Mutating a minibinder against ribosomal protein uL11

The target is large ribosomal subunit protein uL11 from Nitratidesulfovibrio vulgaris.

Target sequence: MAKKEVAKIKLQIPAGAANPSPPVGPALGQHGLNIMEFCKTFNAKTMEQKGMITPVVITVYSDRSFTFITKTPPASVLLLKAAKLEKGSGEPNRNKVGSVSMAQVEEIAKLKLPDLTAKDLDAATRSVLGTARSMGIEIK

Starting binder: SRQEEMANILFDTLDAGLEIIERMPPSERSRGVVRLFRIMESFRPYVSPEMFRILRRDAIEEVEKL

The predicted pose of the binder on its target:
Amino acid sequence: MAKKEVAKIKLQIPAGAANPSPPVGPALGQHGLNIMEFCKTFNAKTMEQKGMITPVVITVYSDRSFTFITKTPPASVLLLKAAKLEKGSGEPNRNKVGSVSMAQVEEIAKLKLPDLTAKDLDAATRSVLGTARSMGIEIK
Amino acid sequence: SRQEEMANILFDTLDAGLEIIERMPPSERSRGVVRLFRIMESFRPYVSPEMFRILRRDAIEEVEKL
């Protein structure tokens, strides 16, 4: 009989930097998974995206094996990083958290395109713009 | 916490040690494993008992794949 899925674990892990610290260690340990195997494989797969937070979905099977897929970081995380680099301020702004350029929005849209249901880059860009505006981030 | 920091150092040590052992001739690997596990035991006072048990089990499983 083929092995059966018994759980999914959804985490956000810094690319190339998975380790036994929470949330990775406890989440995998609860299911008896090999934490070293996951971290080694995840880090190797995501080393080129180091510096980004990577959403991962881990599928746990009945024989205690696992597979995982990775996704690009959420648009909100990418926008916040871009906006903070532009301002460098640590003090909250009552109306704005920062600003990004249109070029930065387009690069985020290109990165997110495989994860979005949008049909093309223009639709993806509009989606990222909408997220930026809802967060209070200005477009320069 | 300091216990979490030590666990991460232990993880890094085991990962690097296993990679080195993988590159050894098969005849040399058992000596390498003994040395690595001796180093792992030196972490026992500094890592939470639960995390040490898990990492030790995982390292054994990884050795068995060699």

All structures and binding outcomes here are computed predictions, not measurements.

Trial 1. The starting binder is the first template, the design to beat, and it receives D15->Q, A59->W, E62->Y and K65->Y. Predicted affinity is far lower. In the template's third helix, E62 hydrogen-bonds to target N34, and K65 forms a salt bridge with target E37. Tyrosine cannot supply that positive charge, and three new aromatic rings may crowd the site. The variant cannot be placed reliably on the target, so these explanations are inferences from the old contacts.

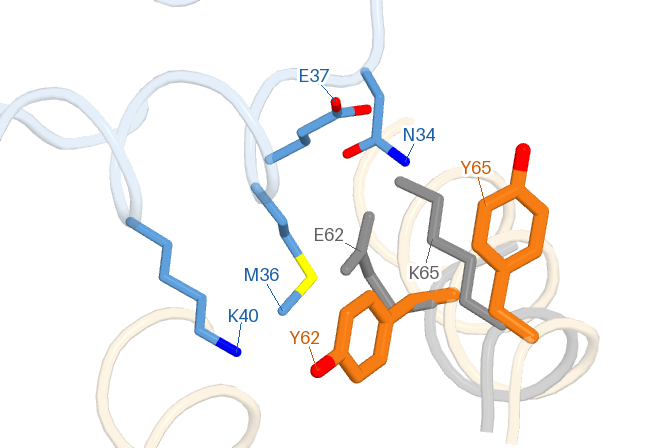
E62->Y and K65->Y near target N34, M36, E37 and K40, with old side chains gray, new ones orange and target residues blue. These views use one predicted model apiece and draw its polar contacts as dashes; a bond that most other predictions lack is treated as absent in the text.

Trial 2. E4->Q, I54->M and D58->L are predicted to destabilize the complex severely. Binder D58 normally lies against target N34 and M36 and hydrogen-bonds to the backbone of I35 and M36, while binder I54 rests on I35. Leucine is similar to aspartate in size, but its side chain accepts no hydrogen bonds. That could explain why no convincing binding mode emerges, though the other mutations may contribute.

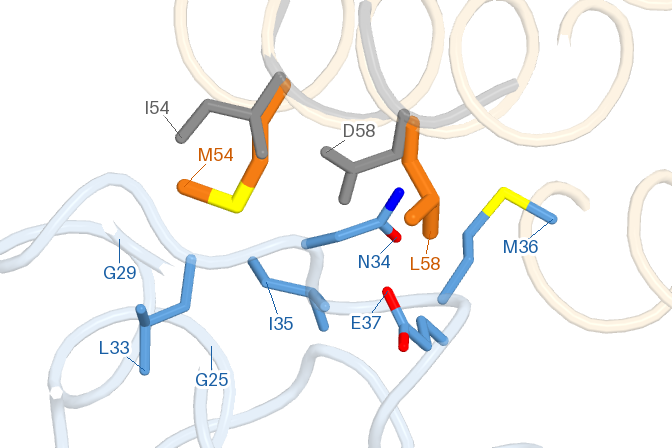
D58->L and I54->M beside target N34, I35 and M36.

Trial 3. With R57->Y and E62->Y, the design is predicted to bind more weakly. Binder R57 only grazes target G32 and L33, so the more obvious thing to lose is the hydrogen bond from E62 to target N34. The variant's placement is uncertain, but removing a negative charge next to target E37 evidently does not make up for what the two tyrosines cost.

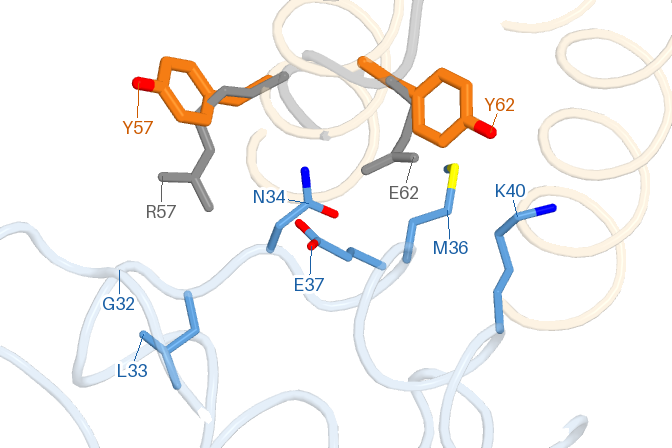
E62->Y and R57->Y with target G32, L33, N34 and E37.

Trial 4. The combination of E4->R, A59->I, E61->D and K65->A is far inferior by the score. Alanine cannot keep the salt bridge to target E37, and shortening binder E61 may put target N34 out of reach. On the first helix, arginine reverses the charge of a residue that leans on target P22. No dependable structure of the complex is available to separate these effects.

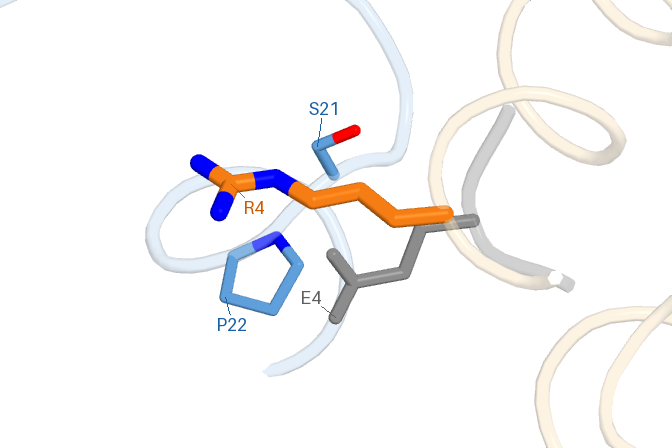
E4->R next to target S21 and P22.

Trial 5. R57->Y, D58->Y and K65->Q make predicted affinity much lower. Two polar anchors are replaced at once: the small carboxylate that meets the backbone of target I35 and M36 becomes a bulky ring, and the lysine paired with target E37 becomes neutral. Either loss might account for the binder finding no well-defined position.

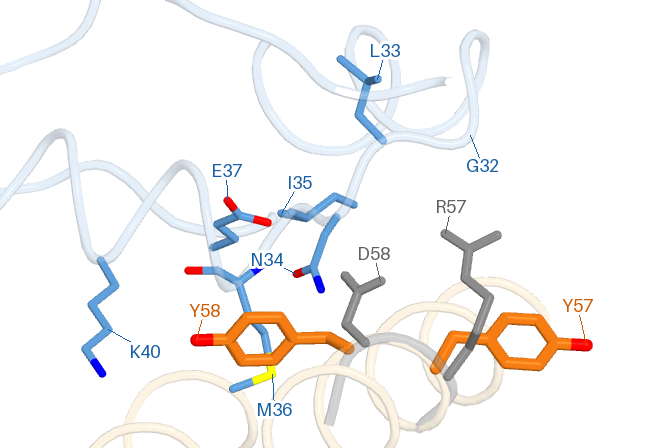
D58->Y and R57->Y alongside target L33, N34, I35 and M36.

Trial 6. E4->D, V33->T and V34->R are predicted to stabilize the complex. Binder D4 sits against target P22 just as the glutamate does, and positions 33 and 34, on the binder's second helix, make no lasting contact with the target before or after. The contacts therefore do not explain the gain. All three mutations pass into the new template.

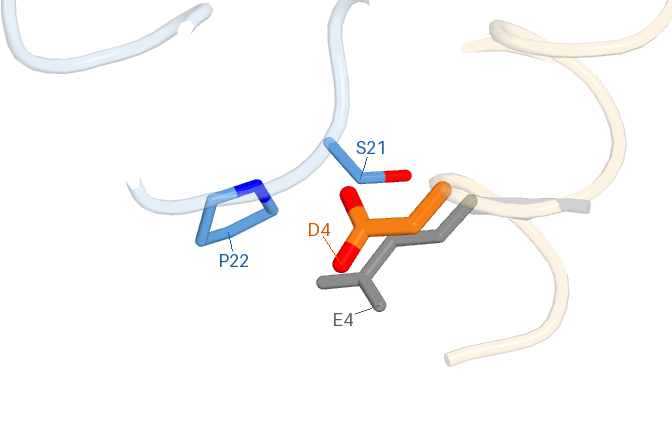
E4->D beside target S21 and P22.

Trial 7. Next come L14->R, D15->F and D58->L, and predicted binding is far weaker. In the template, both L14 and D58 press against target M36, and D15 brushes it. The mutations put a charge beside this greasy methionine and again remove the aspartate's bonds to the target backbone. Both look like poor matches, although the new contacts cannot be established.

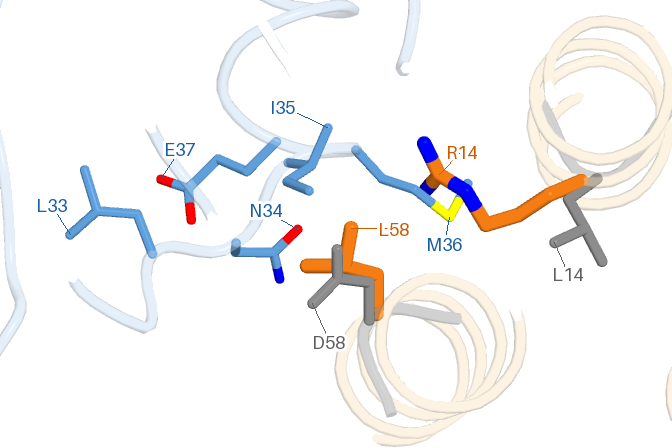
D58->L and L14->R around target N34, I35 and M36.

Trial 8. A variant with N8->I, M51->W and R57->I is far inferior by the score. In the current template, N8 hydrogen-bonds to both the side chain and backbone of target S21, and R57 bonds to the backbone of target L33. An isoleucine side chain can do neither job. Tryptophan may also be too large where M51 skims target P20, G25 and I35, but the modelled complex is too uncertain to tell.

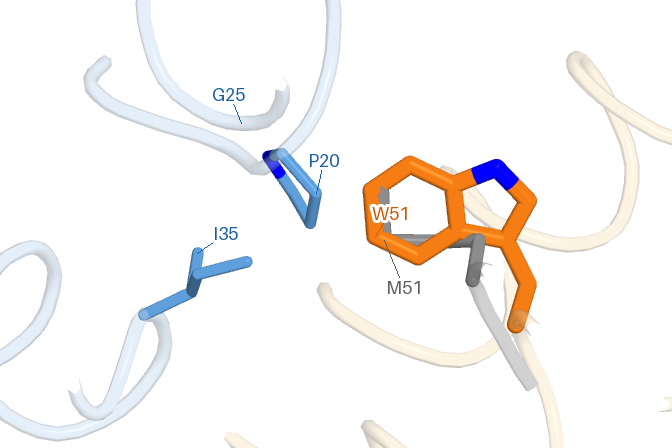
M51->W among target P20, G25 and I35.

Trial 9. After D4->S, A7->L and F11->L, predicted affinity is much lower. All three positions face the target's proline-rich loop: D4 meets P22, A7 lightly touches P20, and F11 spans P20, M36 and C39. Adding bulk at position 7 while reshaping position 11 might upset how the first helix sits there. The variant has no clear docking position, and no single mutation can be blamed.

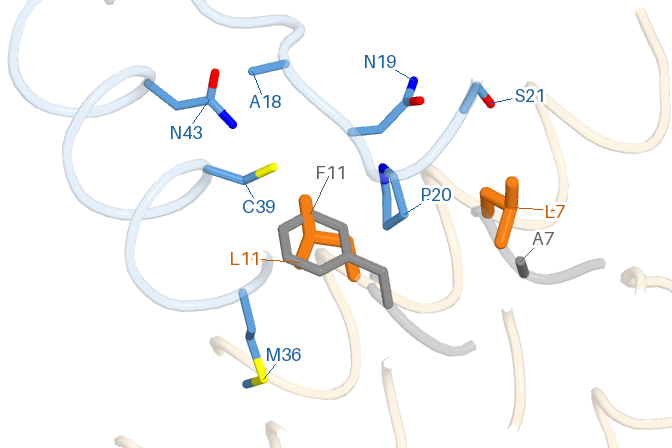
F11->L and A7->L near target N19, P20, M36 and C39.

Trial 10. A7->L, I54->M, D58->M and E61->N are predicted to destabilize the complex greatly. Methionine at position 58, like leucine, offers nothing comparable to a carboxylate for the backbone of target I35 and M36. Asparagine at 61 can still hydrogen-bond, but may be too short to reach target N34. With no trustworthy placement of the variant, the recurring loss of binder D58 is the leading suspect.

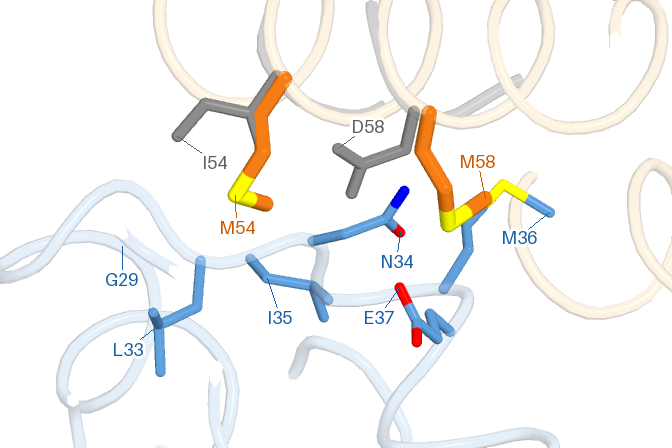
D58->M and I54->M with target L33, N34, I35 and M36.

Trial 11. Carrying D4->M, L14->T, M51->F and A59->E, the binder is predicted to bind far more weakly. Template residues L14 and, more faintly, A59 touch target M36. A smaller, polar threonine and a charged glutamate would give that methionine less hydrophobic shelter. This remains conjecture, since the new interface is unresolved and the other two mutations change what faces target P20 and P22.

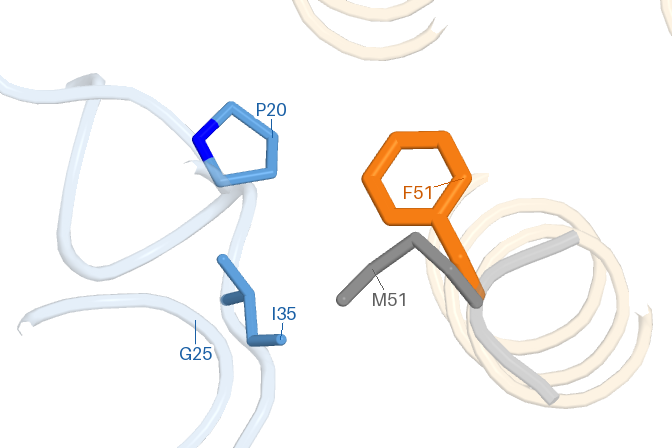
M51->F beside target P20, G25 and I35.

Trial 12. With D4->Q and D15->Q, predicted affinity is higher. Binder Q4 keeps the contact with target P22 and adds packing and a hydrogen bond to S21. Where D15 only skims target M36 and K40, Q15 rests on M36 and bonds to its backbone. Glutamine's extra reach and ability to donate hydrogen bonds may outweigh two losses elsewhere: binder N8's bond to the target S21 backbone and binder L55's contact with target P20. Both glutamines join the template.

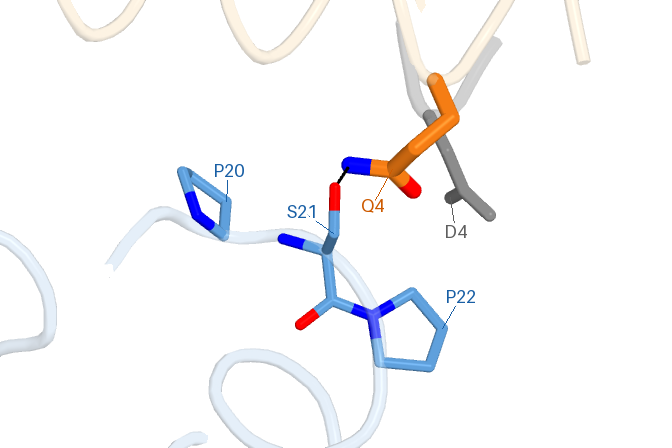
D4->Q next to target P20, S21 and P22.

Trial 13. Q4->D, E5->R, F11->N and E62->M give a design that is far inferior by the score. They replace the glutamine bonded to target S21, the ring that covers target N19, P20, M36 and C39, and the glutamate bonded to target N34. Binder E5 has no steady partner on the target, but its charge is reversed. The variant's orientation is unsettled, and this trial alone cannot say which change matters.

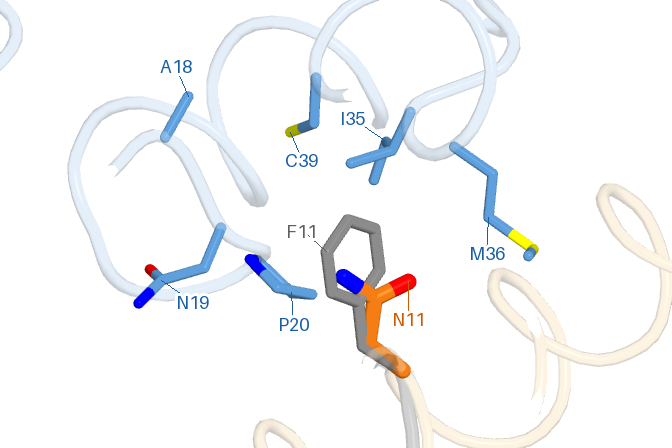
F11->N among target N19, P20, M36 and C39.

Trial 14. I54->M, D58->E and E61->Y lead to much lower predicted affinity. Glutamate keeps the charge of binder D58 but adds a carbon, which suggests that bonding to the backbone of target I35 and M36 may need a precise length. However, the variant also gives up the glutamate that links position 61 to target N34 and target R64, and alters the side chain resting on target I35. Its own contacts cannot be modelled reliably.

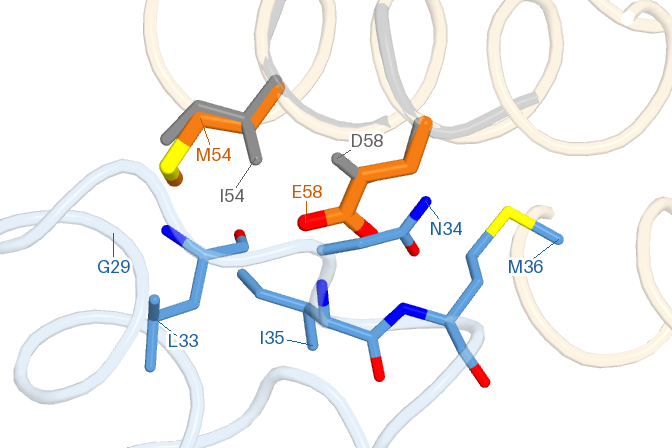
D58->E and I54->M near target N34, I35 and M36.

Trial 15. I9->A, Q15->M and M40->A leave predicted affinity about the same. Binder M15 loses the hydrogen bond to the backbone of target M36 but lies along both M36 and K40, and binder A59 now settles against M36 too. Extra packing may offset the lost bond. Binder positions 9 and 40 have no stable target contact in either form. The template stays as it is.

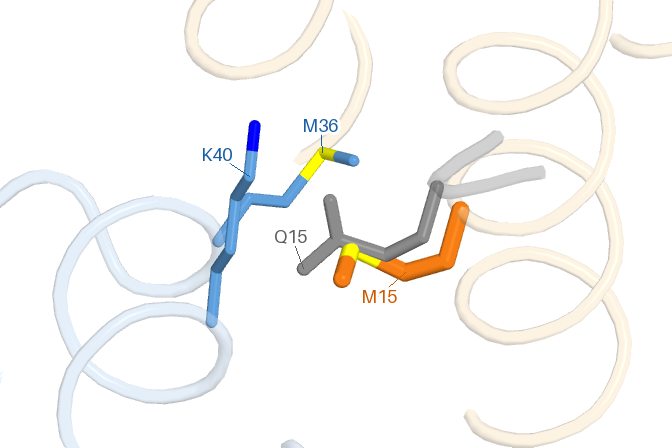
Q15->M beside target M36 and K40.

Trial 16. With Q4->D, F11->N, R35->A and E64->R, the design is predicted to bind far more tightly. The mutated sites do not explain this: D4 only grazes target S21 and P22, N11 keeps just target P20, and binder positions 35 and 64 have no steady target contacts. Elsewhere, binder N8 regains its bond to the target S21 backbone, L55 returns to target P20, and M51 meets target I35, so the helices may seat better. Trial 13 shares the first two mutations, so the contrast lies in their companions, perhaps including the retention of binder E62. All four mutations are carried forward.

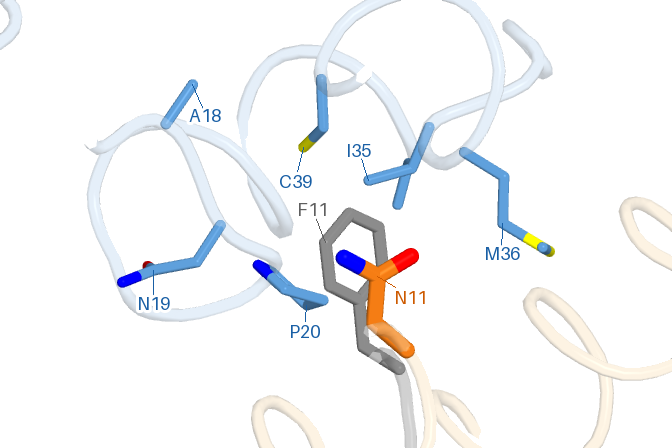
F11->N with target P20, I35, M36 and C39.

Trial 17. L55->T and E62->N are predicted to destabilize the complex sharply. Threonine is shorter and more polar than the leucine that covers target P20. Asparagine removes a like charge near target E37, but may not reproduce binder E62's packing against that residue or its bond to target N34. No reliable bound arrangement is found, and the template is kept.

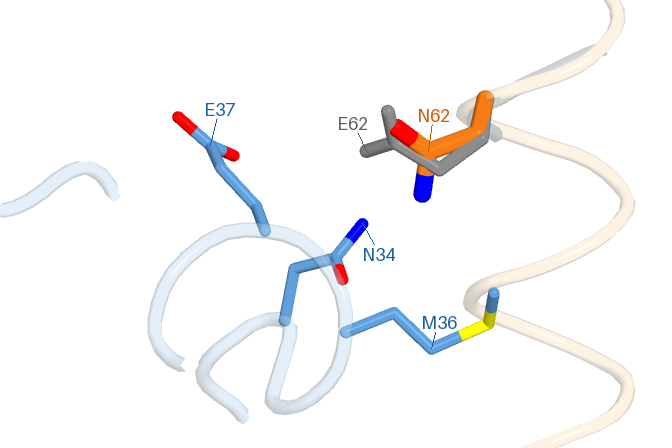
E62->N near target N34, M36 and E37.

The best design is the one from trial 16, with far higher predicted affinity than the start. Its net changes are E4->D, F11->N, D15->Q, V33->T, V34->R, R35->A and E64->R.

Final binder: SRQDEMANILNDTLQAGLEIIERMPPSERSRGTRALFRIMESFRPYVSPEMFRILRRDAIEEVRKL

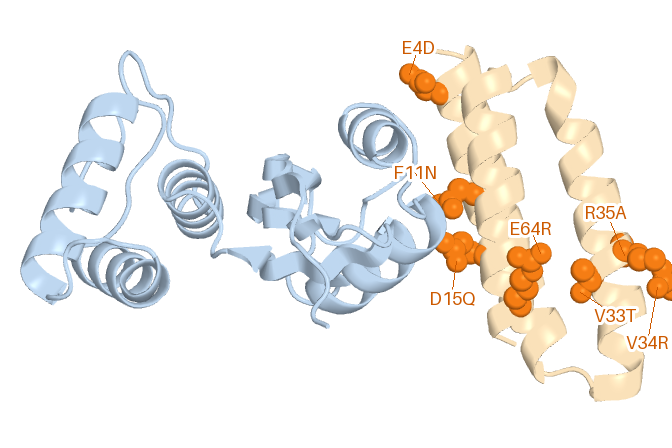
The whole final complex, with the target pale blue, the binder pale orange and side chains that differ from the start as orange spheres.

The predictions favor a binder that meets the target's L33 to E37 stretch with well-placed polar side chains. On the binder, a short carboxylate at 58 bonds to the backbone of target I35 and M36, glutamates at 61 and 62 reach target N34, K65 pairs with target E37, and R57 bonds to the backbone of target L33. The amide of binder N8 holds target S21 in the nearby loop.

They also favor hydrophobic side chains of moderate size between these anchors: binder L14 on target M36, I54 and M51 on target I35, and M51 and L55 on target P20. Binder position 15 suits a long neutral residue such as glutamine or methionine. Position 4 accepts several polar residues, and position 11 can do without a ring, depending on the accompanying mutations.

The changes to avoid are replacements of binder D58, E61, E62 or K65, polar residues at 14 or 55, and extra bulk at 7, 51 or 59. Every variant with one of these has lower predicted affinity, though always alongside other mutations, so the evidence is stronger for the overall pattern than for any single position.